# Mutating a Helical Minibinder Against an HNH Endonuclease

The starting design is a minibinder of 65 residues with two helices, and it has no reliably predicted position on its target, an HNH endonuclease.

Target sequence: MKKLKRDPVKYIRDRAKSKYEKGTECHICGASTELDFHHFYTLAPLLREWLKEKQKQRPEHYTDEYIVIWRDEFIEDKWAELYEHTVTLCHKHHLELHRLYGRNPALVTAKKQMRWVEIQRDKHGMV

Starting binder sequence: MSERERMIEILEAIKERLMDMLRRVFKKILNGGISKKEGEEDIEEIKEMLNMVDDMIEELERRGQ

Co-folded model of the target and the binder:
């Protein structure tokens, strides 16, 4: 039987992205050009941890073959991480965030990232 | 929106419809409405179409880099 070519993260991102609420300006500085959308909870490790837990109960169900069934379950379970714990940043501030926490930050750094963003926003007088 | 971006948007809609079709076949198998053998040909055809659509999207995304 033929396998799907894309990794599960891509199929989830493709399903989820139509509901993203992207800002029209940088949350830190108000710039309206060169905007990036950032998830504080990196999707790949988020999915990996969720699958690891689900596979304890039903390893034969939570496989790549059945992604069409369980990807909506993942999106529902991780709604906040996908749609609420996000930020729109200009490319400059997005690169600064990546310098501090990496391009694929560890999940445990998400709250530190959020705090850093709000501190930078305060420095720009946006509060 | 560019013509490339419009084409990607259309292909993504087609892909999601194909994913819904695949999901329906798997649900029929899981619910006992058809056997896995009865659904295998449809599953394989839908997966092939999904892979072709994904290849087309990846090519269009690469052109815009």
């Amino acid at each position: 039987m033929k396998k799907l070519k894309r990794d599960p993260v891509k199929y989830i991102r493709d399903r989820a992205k139509s509901k993203y609420e992207k800002g029209t300006e940088c949350h830190i500085c108000g710039a309206s050009t060169e905007l990036d959308f950032h998830h504080f909870y990196t999707l790949a490790p988020l999915l990996r941890e969720w699958l690891k837990e689900k596979q304890k109960q039903r390893p034969e169900h939570y496989t790549d073959e059945y992604i069409v069934i369980w990807r909506d379950e993942f999106i529902e379970d991780k709604w906040a991480e996908l749609y609420e714990h996000t930020v729109t940043l200009c490319h400059k501030h997005h690169l600064e965030l990546h310098r501090l926490y990496g391009r694929n930050p560890a999940l445990v750094t998400a709250k530190k990232q959020m705090r850093w963003v709000e501190i930078q926003r305060d420095k720009h007088g946006m509060v | 929106m560019s013509e490339r971006e419009r084409m990607i948007e259309i292909l993504e809609a087609i892909k999601e419809r194909l994913m819904d079709m695949l999901r329906r076949v798997f649900k029929k198998i899981l619910n006992g409405g058809i056997s896995k053998k009865e659904g295998e040909e449809d599953i394989e055809e839908i997966k092939e179409m999904l892979n072709m659509v994904d290849d087309m999207i990846e090519e269009l995304e690469r052109r815009g880099q």

All structures are computed, and each outcome comes from a predicted interface score rather than a measurement. Every variant is made from, and compared with, the best design so far, called the reference.

## 1. I43R

Binder Ile43, in helix 2, has no assignable contacts in the starting design. With arginine here, the variant is inferior by the score. Its placement is still uncertain, so contacts cannot explain the decline. The starting design remains the reference.

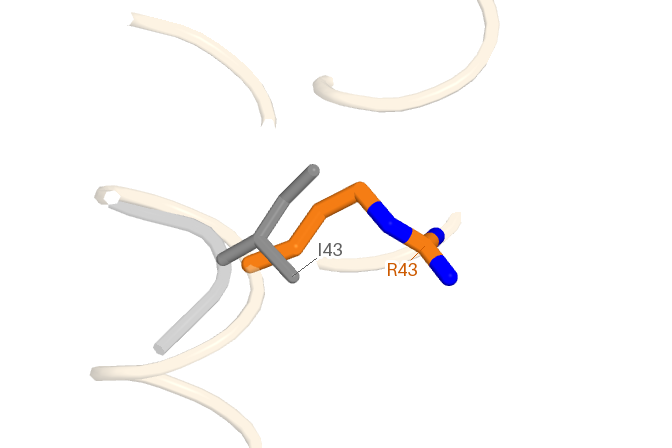
I43R, with the old binder overlaid on the new pose, the old side chain gray and the new one orange; target residues, blue elsewhere, are too distant to draw. Only one of the repeated predictions is pictured each time, with dashes for its possible hydrogen bonds; only those that persist from model to model count as bonds in the text.

## 2. K15N + E58W

Binder Lys15 in helix 1 becomes asparagine, and Glu58 in helix 2 becomes tryptophan. Neither original residue has a defined partner. The variant is far superior by the score and becomes the reference.

The binder now settles onto the target. Its Asn15 grazes target Arg6, Tyr11 and Asp14, while its Trp58 makes no consistent contact. Removing a positive charge near target Arg6 may relieve repulsion, but the two mutations cannot be credited separately.

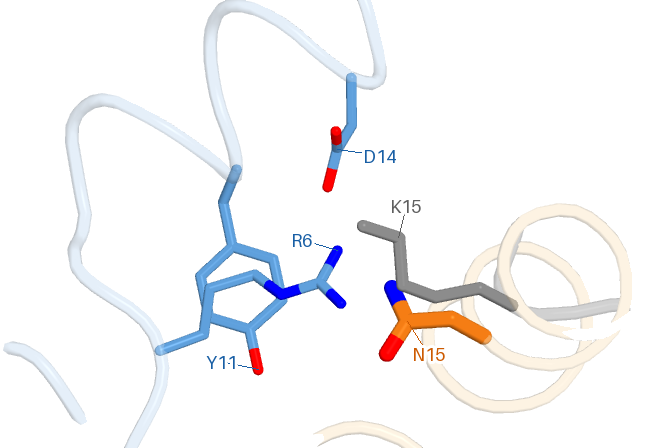
K15N beside target Arg6, Tyr11 and Asp14.

## 3. D55N

Binder Asp55, in helix 2, forms a salt bridge with target Lys5. Replacing it with asparagine is expected to hurt greatly, and aspartate stays. The variant can no longer be placed with confidence. Because the two side chains are similar in shape, the negative charge is probably what matters.

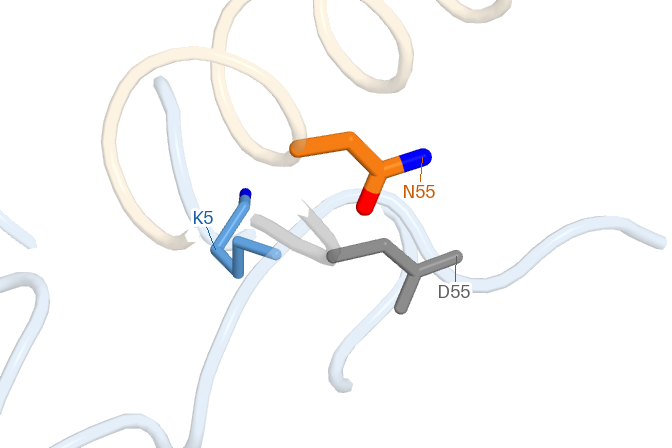
D55N beside target Lys5.

## 4. N15H

Binder Asn15, in light contact with target Arg6, Tyr11 and Asp14, becomes histidine. The variant is superior by the score and takes over as the reference.

His15 packs against target Arg6 and Tyr11, and its ring plausibly offers these flat side chains more surface than the amide does. Elsewhere, binder Trp58 comes to rest on target Lys5, while binder Met19 loses contact with target Arg71 and binder Asp20 loses its salt bridge to target Arg15.

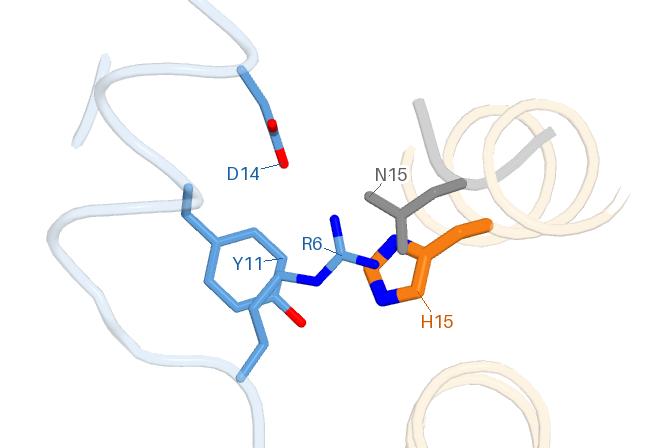
N15H with target Arg6, Tyr11 and Asp14.

## 5. L22F + L50T

Binder Leu22 in helix 1 touches target Val68, and binder Leu50 in helix 2 touches target Leu4. Changing them to phenylalanine and threonine gives a far inferior score, so both leucines stay.

No dependable pose remains. Phenylalanine may crowd its site, or the smaller, polar threonine may cover target Leu4 poorly. Either or both could be responsible.

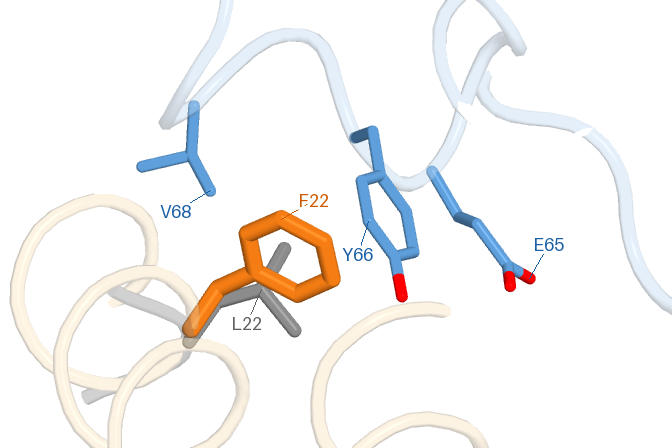
L22F, with the variant overlaid on the earlier pose, near target Glu65, Tyr66 and Val68.

## 6. M19E

Binder Met19, in helix 1, lies against target Tyr11 and Val68. Its mutation to glutamate is expected to help and is carried into the reference.

Glu19 keeps both contacts and adds a salt bridge to target Arg71, which apparently outweighs the nearby like charge of target Asp14. Binder Glu16 also ceases to lie close to that aspartate, which may contribute.

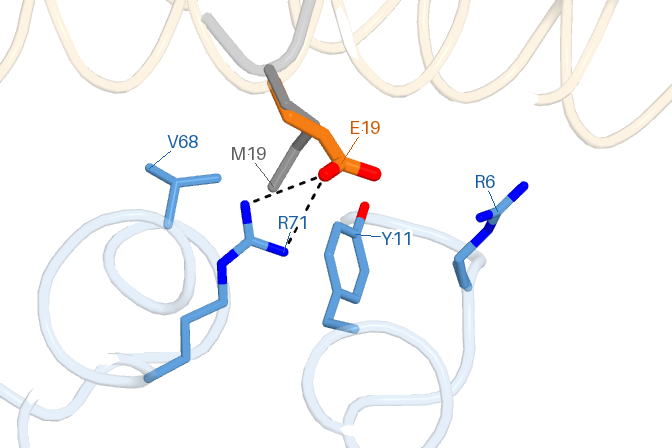
M19E among target Arg6, Tyr11, Val68 and Arg71.

## 7. F26Y

Binder Phe26, in helix 1, rests against target Glu65, Tyr66, Val68 and Ile69. Tyrosine leaves the score essentially unchanged, and the reference keeps phenylalanine.

The new ring retains the packing and adds a hydrogen bond to target Glu65. Such bonds often yield little because both partners give up bonds to water.

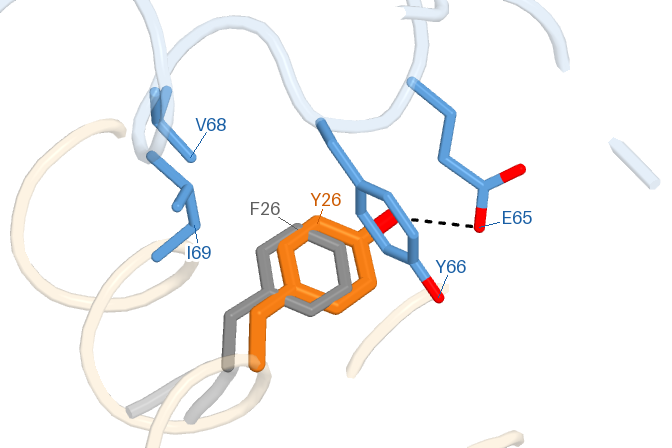
F26Y against target Glu65, Tyr66, Val68 and Ile69.

## 8. E19H

Binder Glu19 touches target Tyr11 and Val68 and pairs with target Arg71. Histidine in its place is far inferior by the score and is not adopted. It preserves the packing but not the salt bridge, suggesting that the charge pair is an important part of glutamate's contribution.

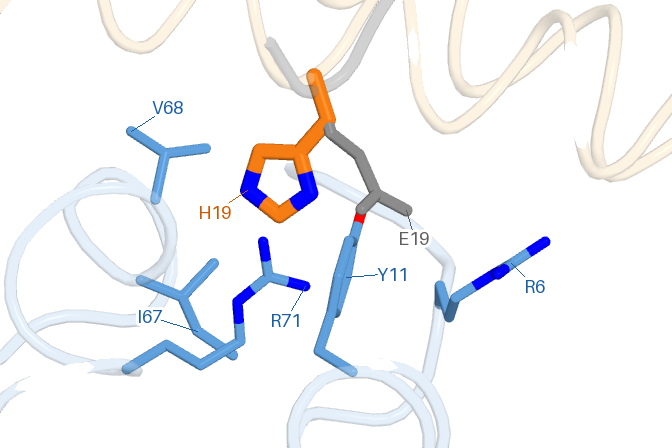
E19H with target Arg6, Tyr11, Ile67, Val68 and Arg71.

## 9. E19W

Tryptophan replaces binder Glu19, the partner of target Arg71. The mutation is expected to hurt substantially, and the reference stands.

Trp19 spreads across target Tyr11, Ile67, Val68 and Arg71. Broader contact apparently cannot make up for the missing salt bridge.

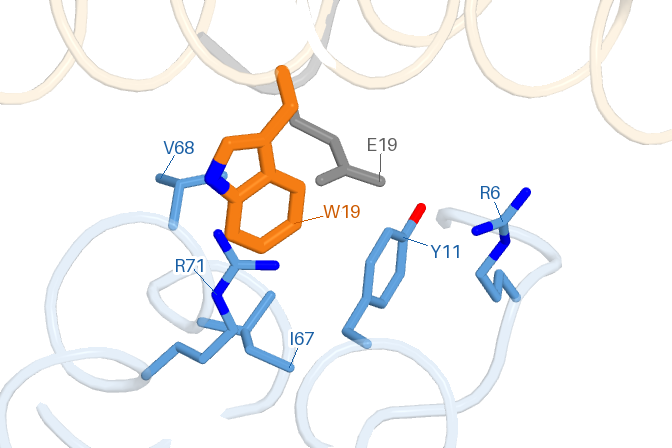
E19W with target Arg6, Tyr11, Ile67, Val68 and Arg71.

## 10. N51D

Binder Asn51, in helix 2, hydrogen bonds to the backbone of target Lys3 and Lys5 and lies against the latter. The aspartate variant is much inferior by the score, so asparagine stays.

Asp51 touches target Lys2 and Lys5 and forms a salt bridge with the former, but both backbone bonds disappear. An amide can donate and accept hydrogen bonds, whereas a carboxylate only accepts them. This probably explains why an acid fits poorly even beside a lysine-rich loop.

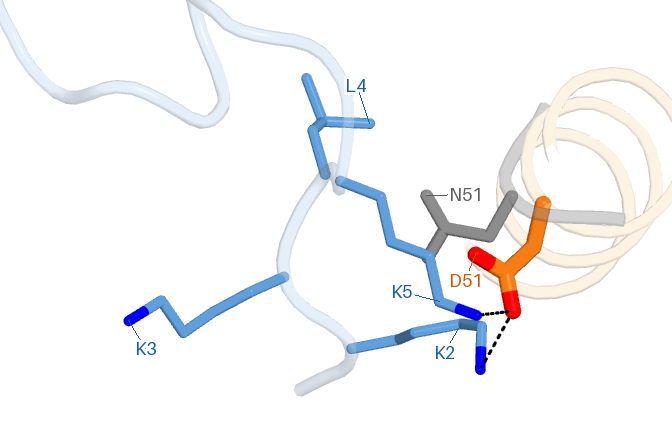
N51D beside target Lys2, Lys3, Leu4 and Lys5.

## 11. E48M + N51D

In helix 2, binder Glu48 touches target Lys2, while binder Asn51 holds the loop's backbone. Changing them to methionine and aspartate is expected to hurt, and neither mutation is kept.

Met48 only brushes target Lys2. Binder Asp51 now forms salt bridges with target Lys2 and Lys5, which may explain the milder decline than with N51D alone, but the backbone bonds are still absent.

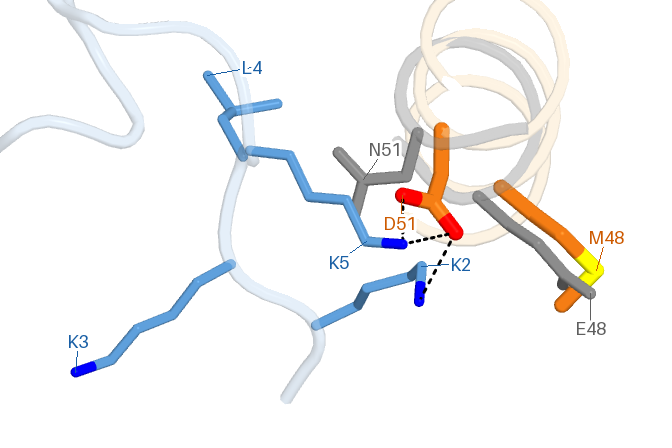
E48M + N51D beside target Lys2, Lys3, Leu4 and Lys5.

## 12. E19K

Lysine reverses the charge of binder Glu19, which contacts target Tyr11, Val68 and Arg71. By the score the variant is far inferior, and glutamate is retained.

Lys19 packs only against target Val68 and brings a positive charge near target Arg71, so repulsion likely replaces attraction. Binder Lys47 also loses its salt bridge to target Glu65.

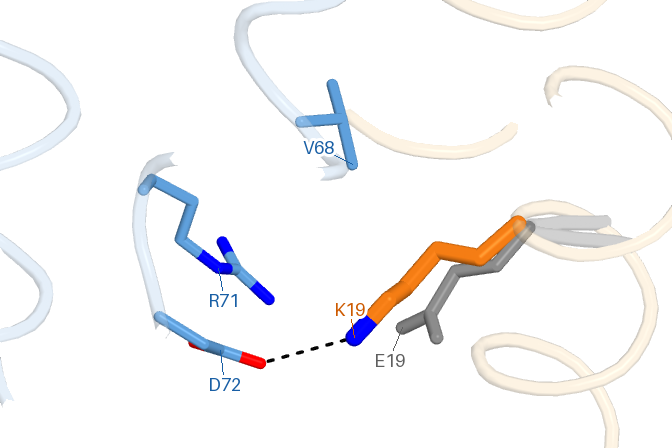
E19K, with the old binder overlaid on the new pose, near target Val68, Arg71 and Asp72.

## 13. E19Y + F26T

Binder Glu19 pairs with target Arg71, and binder Phe26 covers target Glu65, Tyr66, Val68 and Ile69. Substituting tyrosine and threonine is expected to hurt considerably, so the reference is unchanged.

Tyr19 lies against target Tyr11, Val68 and Arg71, and hydrogen bonds to that arginine and the backbone of target Ile67. Binder Thr26 no longer reaches target Glu65, which also loses its salt bridge with binder Lys47. The missing charge and the missing ring are both plausible causes.

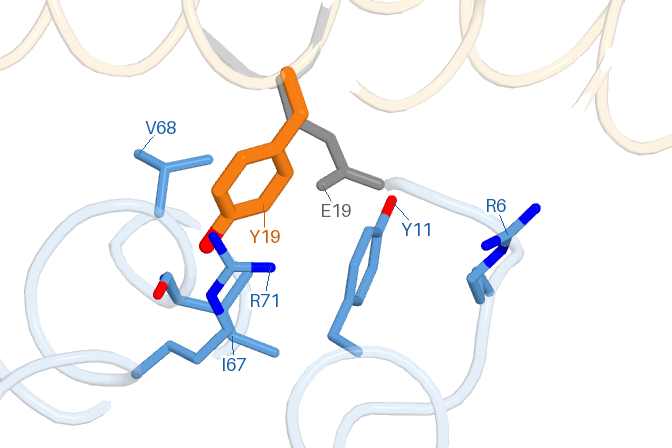
E19Y with target Arg6, Tyr11, Ile67, Val68 and Arg71.

## 14. E48M

Binder Glu48, which touches target Lys2, now becomes methionine on its own. The variant scores about level with the reference and is not adopted. Met48 has no stable target contact, suggesting that the original contact contributes little and that N51D drives the decline in variant 11.

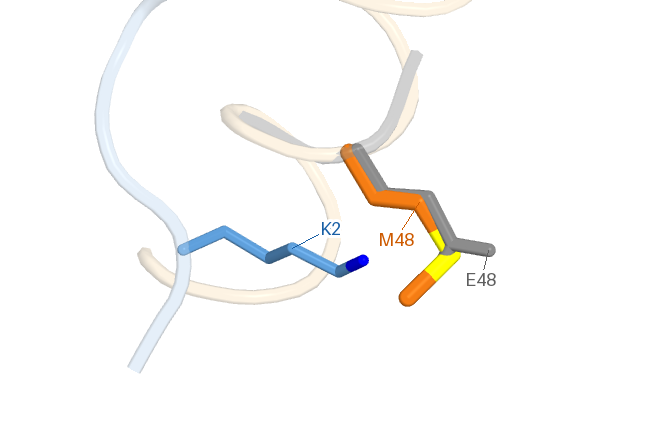
E48M near target Lys2.

## 15. W58D

Binder Trp58 rests on target Lys5. Aspartate here is expected neither to help nor to hurt, and tryptophan stays.

Asp58 makes no lasting contact, so the ring appears dispensable. This hints that K15N matters more in variant 2, although that mutation is not tested alone.

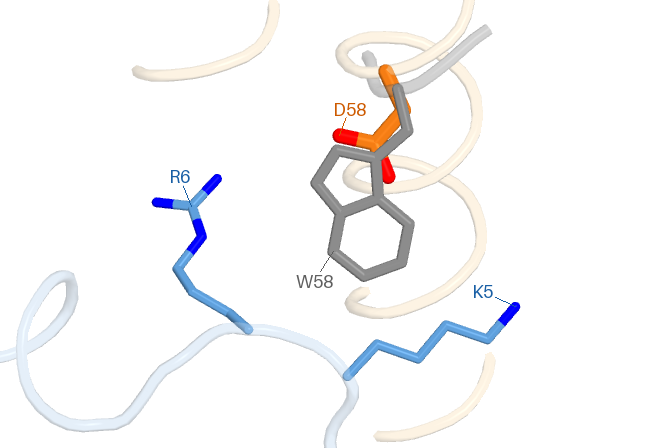
W58D near target Lys5 and Arg6.

## 16. D54E

Binder Asp54, in helix 2, lies against target Arg6 and forms a salt bridge with it. The glutamate variant is far inferior by the score and is set aside.

Glu54 still touches that arginine but trades the salt bridge for a hydrogen bond to its backbone. The extra methylene probably misplaces the charge. Binder Arg23 also approaches target Arg71, possibly adding repulsion.

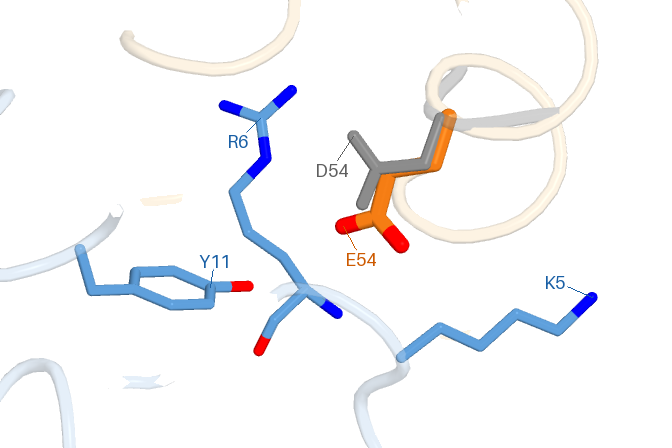
D54E with target Lys5, Arg6 and Tyr11.

## 17. K47E

Binder Lys47, in helix 2, lies along target Lys2 and Leu4, hydrogen bonds to the former's backbone and pairs with target Glu65. Glutamate here is expected to hurt severely, and lysine stays.

The binder's placement becomes uncertain. Glutamate cannot donate the hydrogen bond and would repel target Glu65, so it likely breaks a link to both the target's loop and a neighbouring helix.

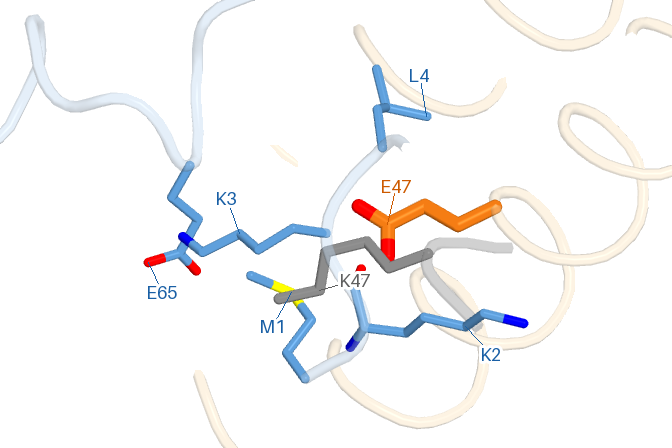
K47E with target Met1, Lys2, Lys3, Leu4 and Glu65.

## The resulting design

The best design is variant 6, which carries K15H + M19E + E58W and is far superior to the start by the score. Its interface is predicted with confidence.

Final binder sequence: MSERERMIEILEAIHERLEDMLRRVFKKILNGGISKKEGEEDIEEIKEMLNMVDDMIWELERRGQ

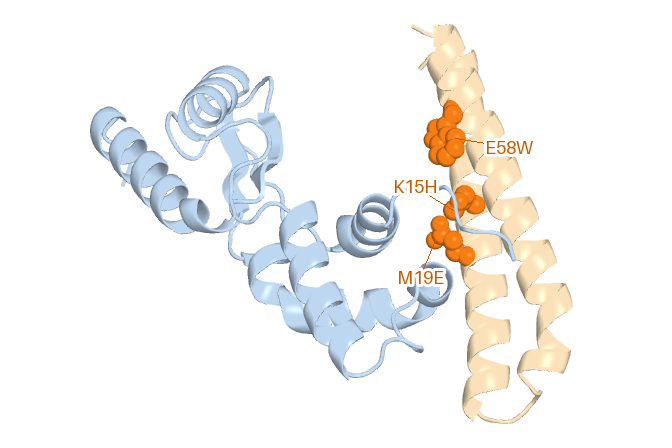
The whole complex, with the target pale blue, the binder pale orange and side chains that differ from the start as orange spheres.

## What this target wants from a binder

On binder helix 1, the predictions favor histidine at 15 against target Arg6 and Tyr11, and glutamate at 19 opposite target Arg71. Phenylalanine and tyrosine serve about equally at 26. Binder Leu22 and Leu50 cover target Val68 and Leu4 and appear worth keeping, though they are tested only together.

On helix 2, the predictions favor lysine at 47 to span target Lys2 and Glu65, asparagine at 51 to hold the loop's backbone, and aspartates at 54 and 55 for target Arg6 and Lys5. Binder positions 48 and 58 tolerate the substitutions tried.

The changes to avoid, according to the predictions, are removing the negative charge at 19 or 55, reversing the charge at 47, lengthening the acid at 54, and exchanging the backbone hydrogen bonds at 51 for salt bridges.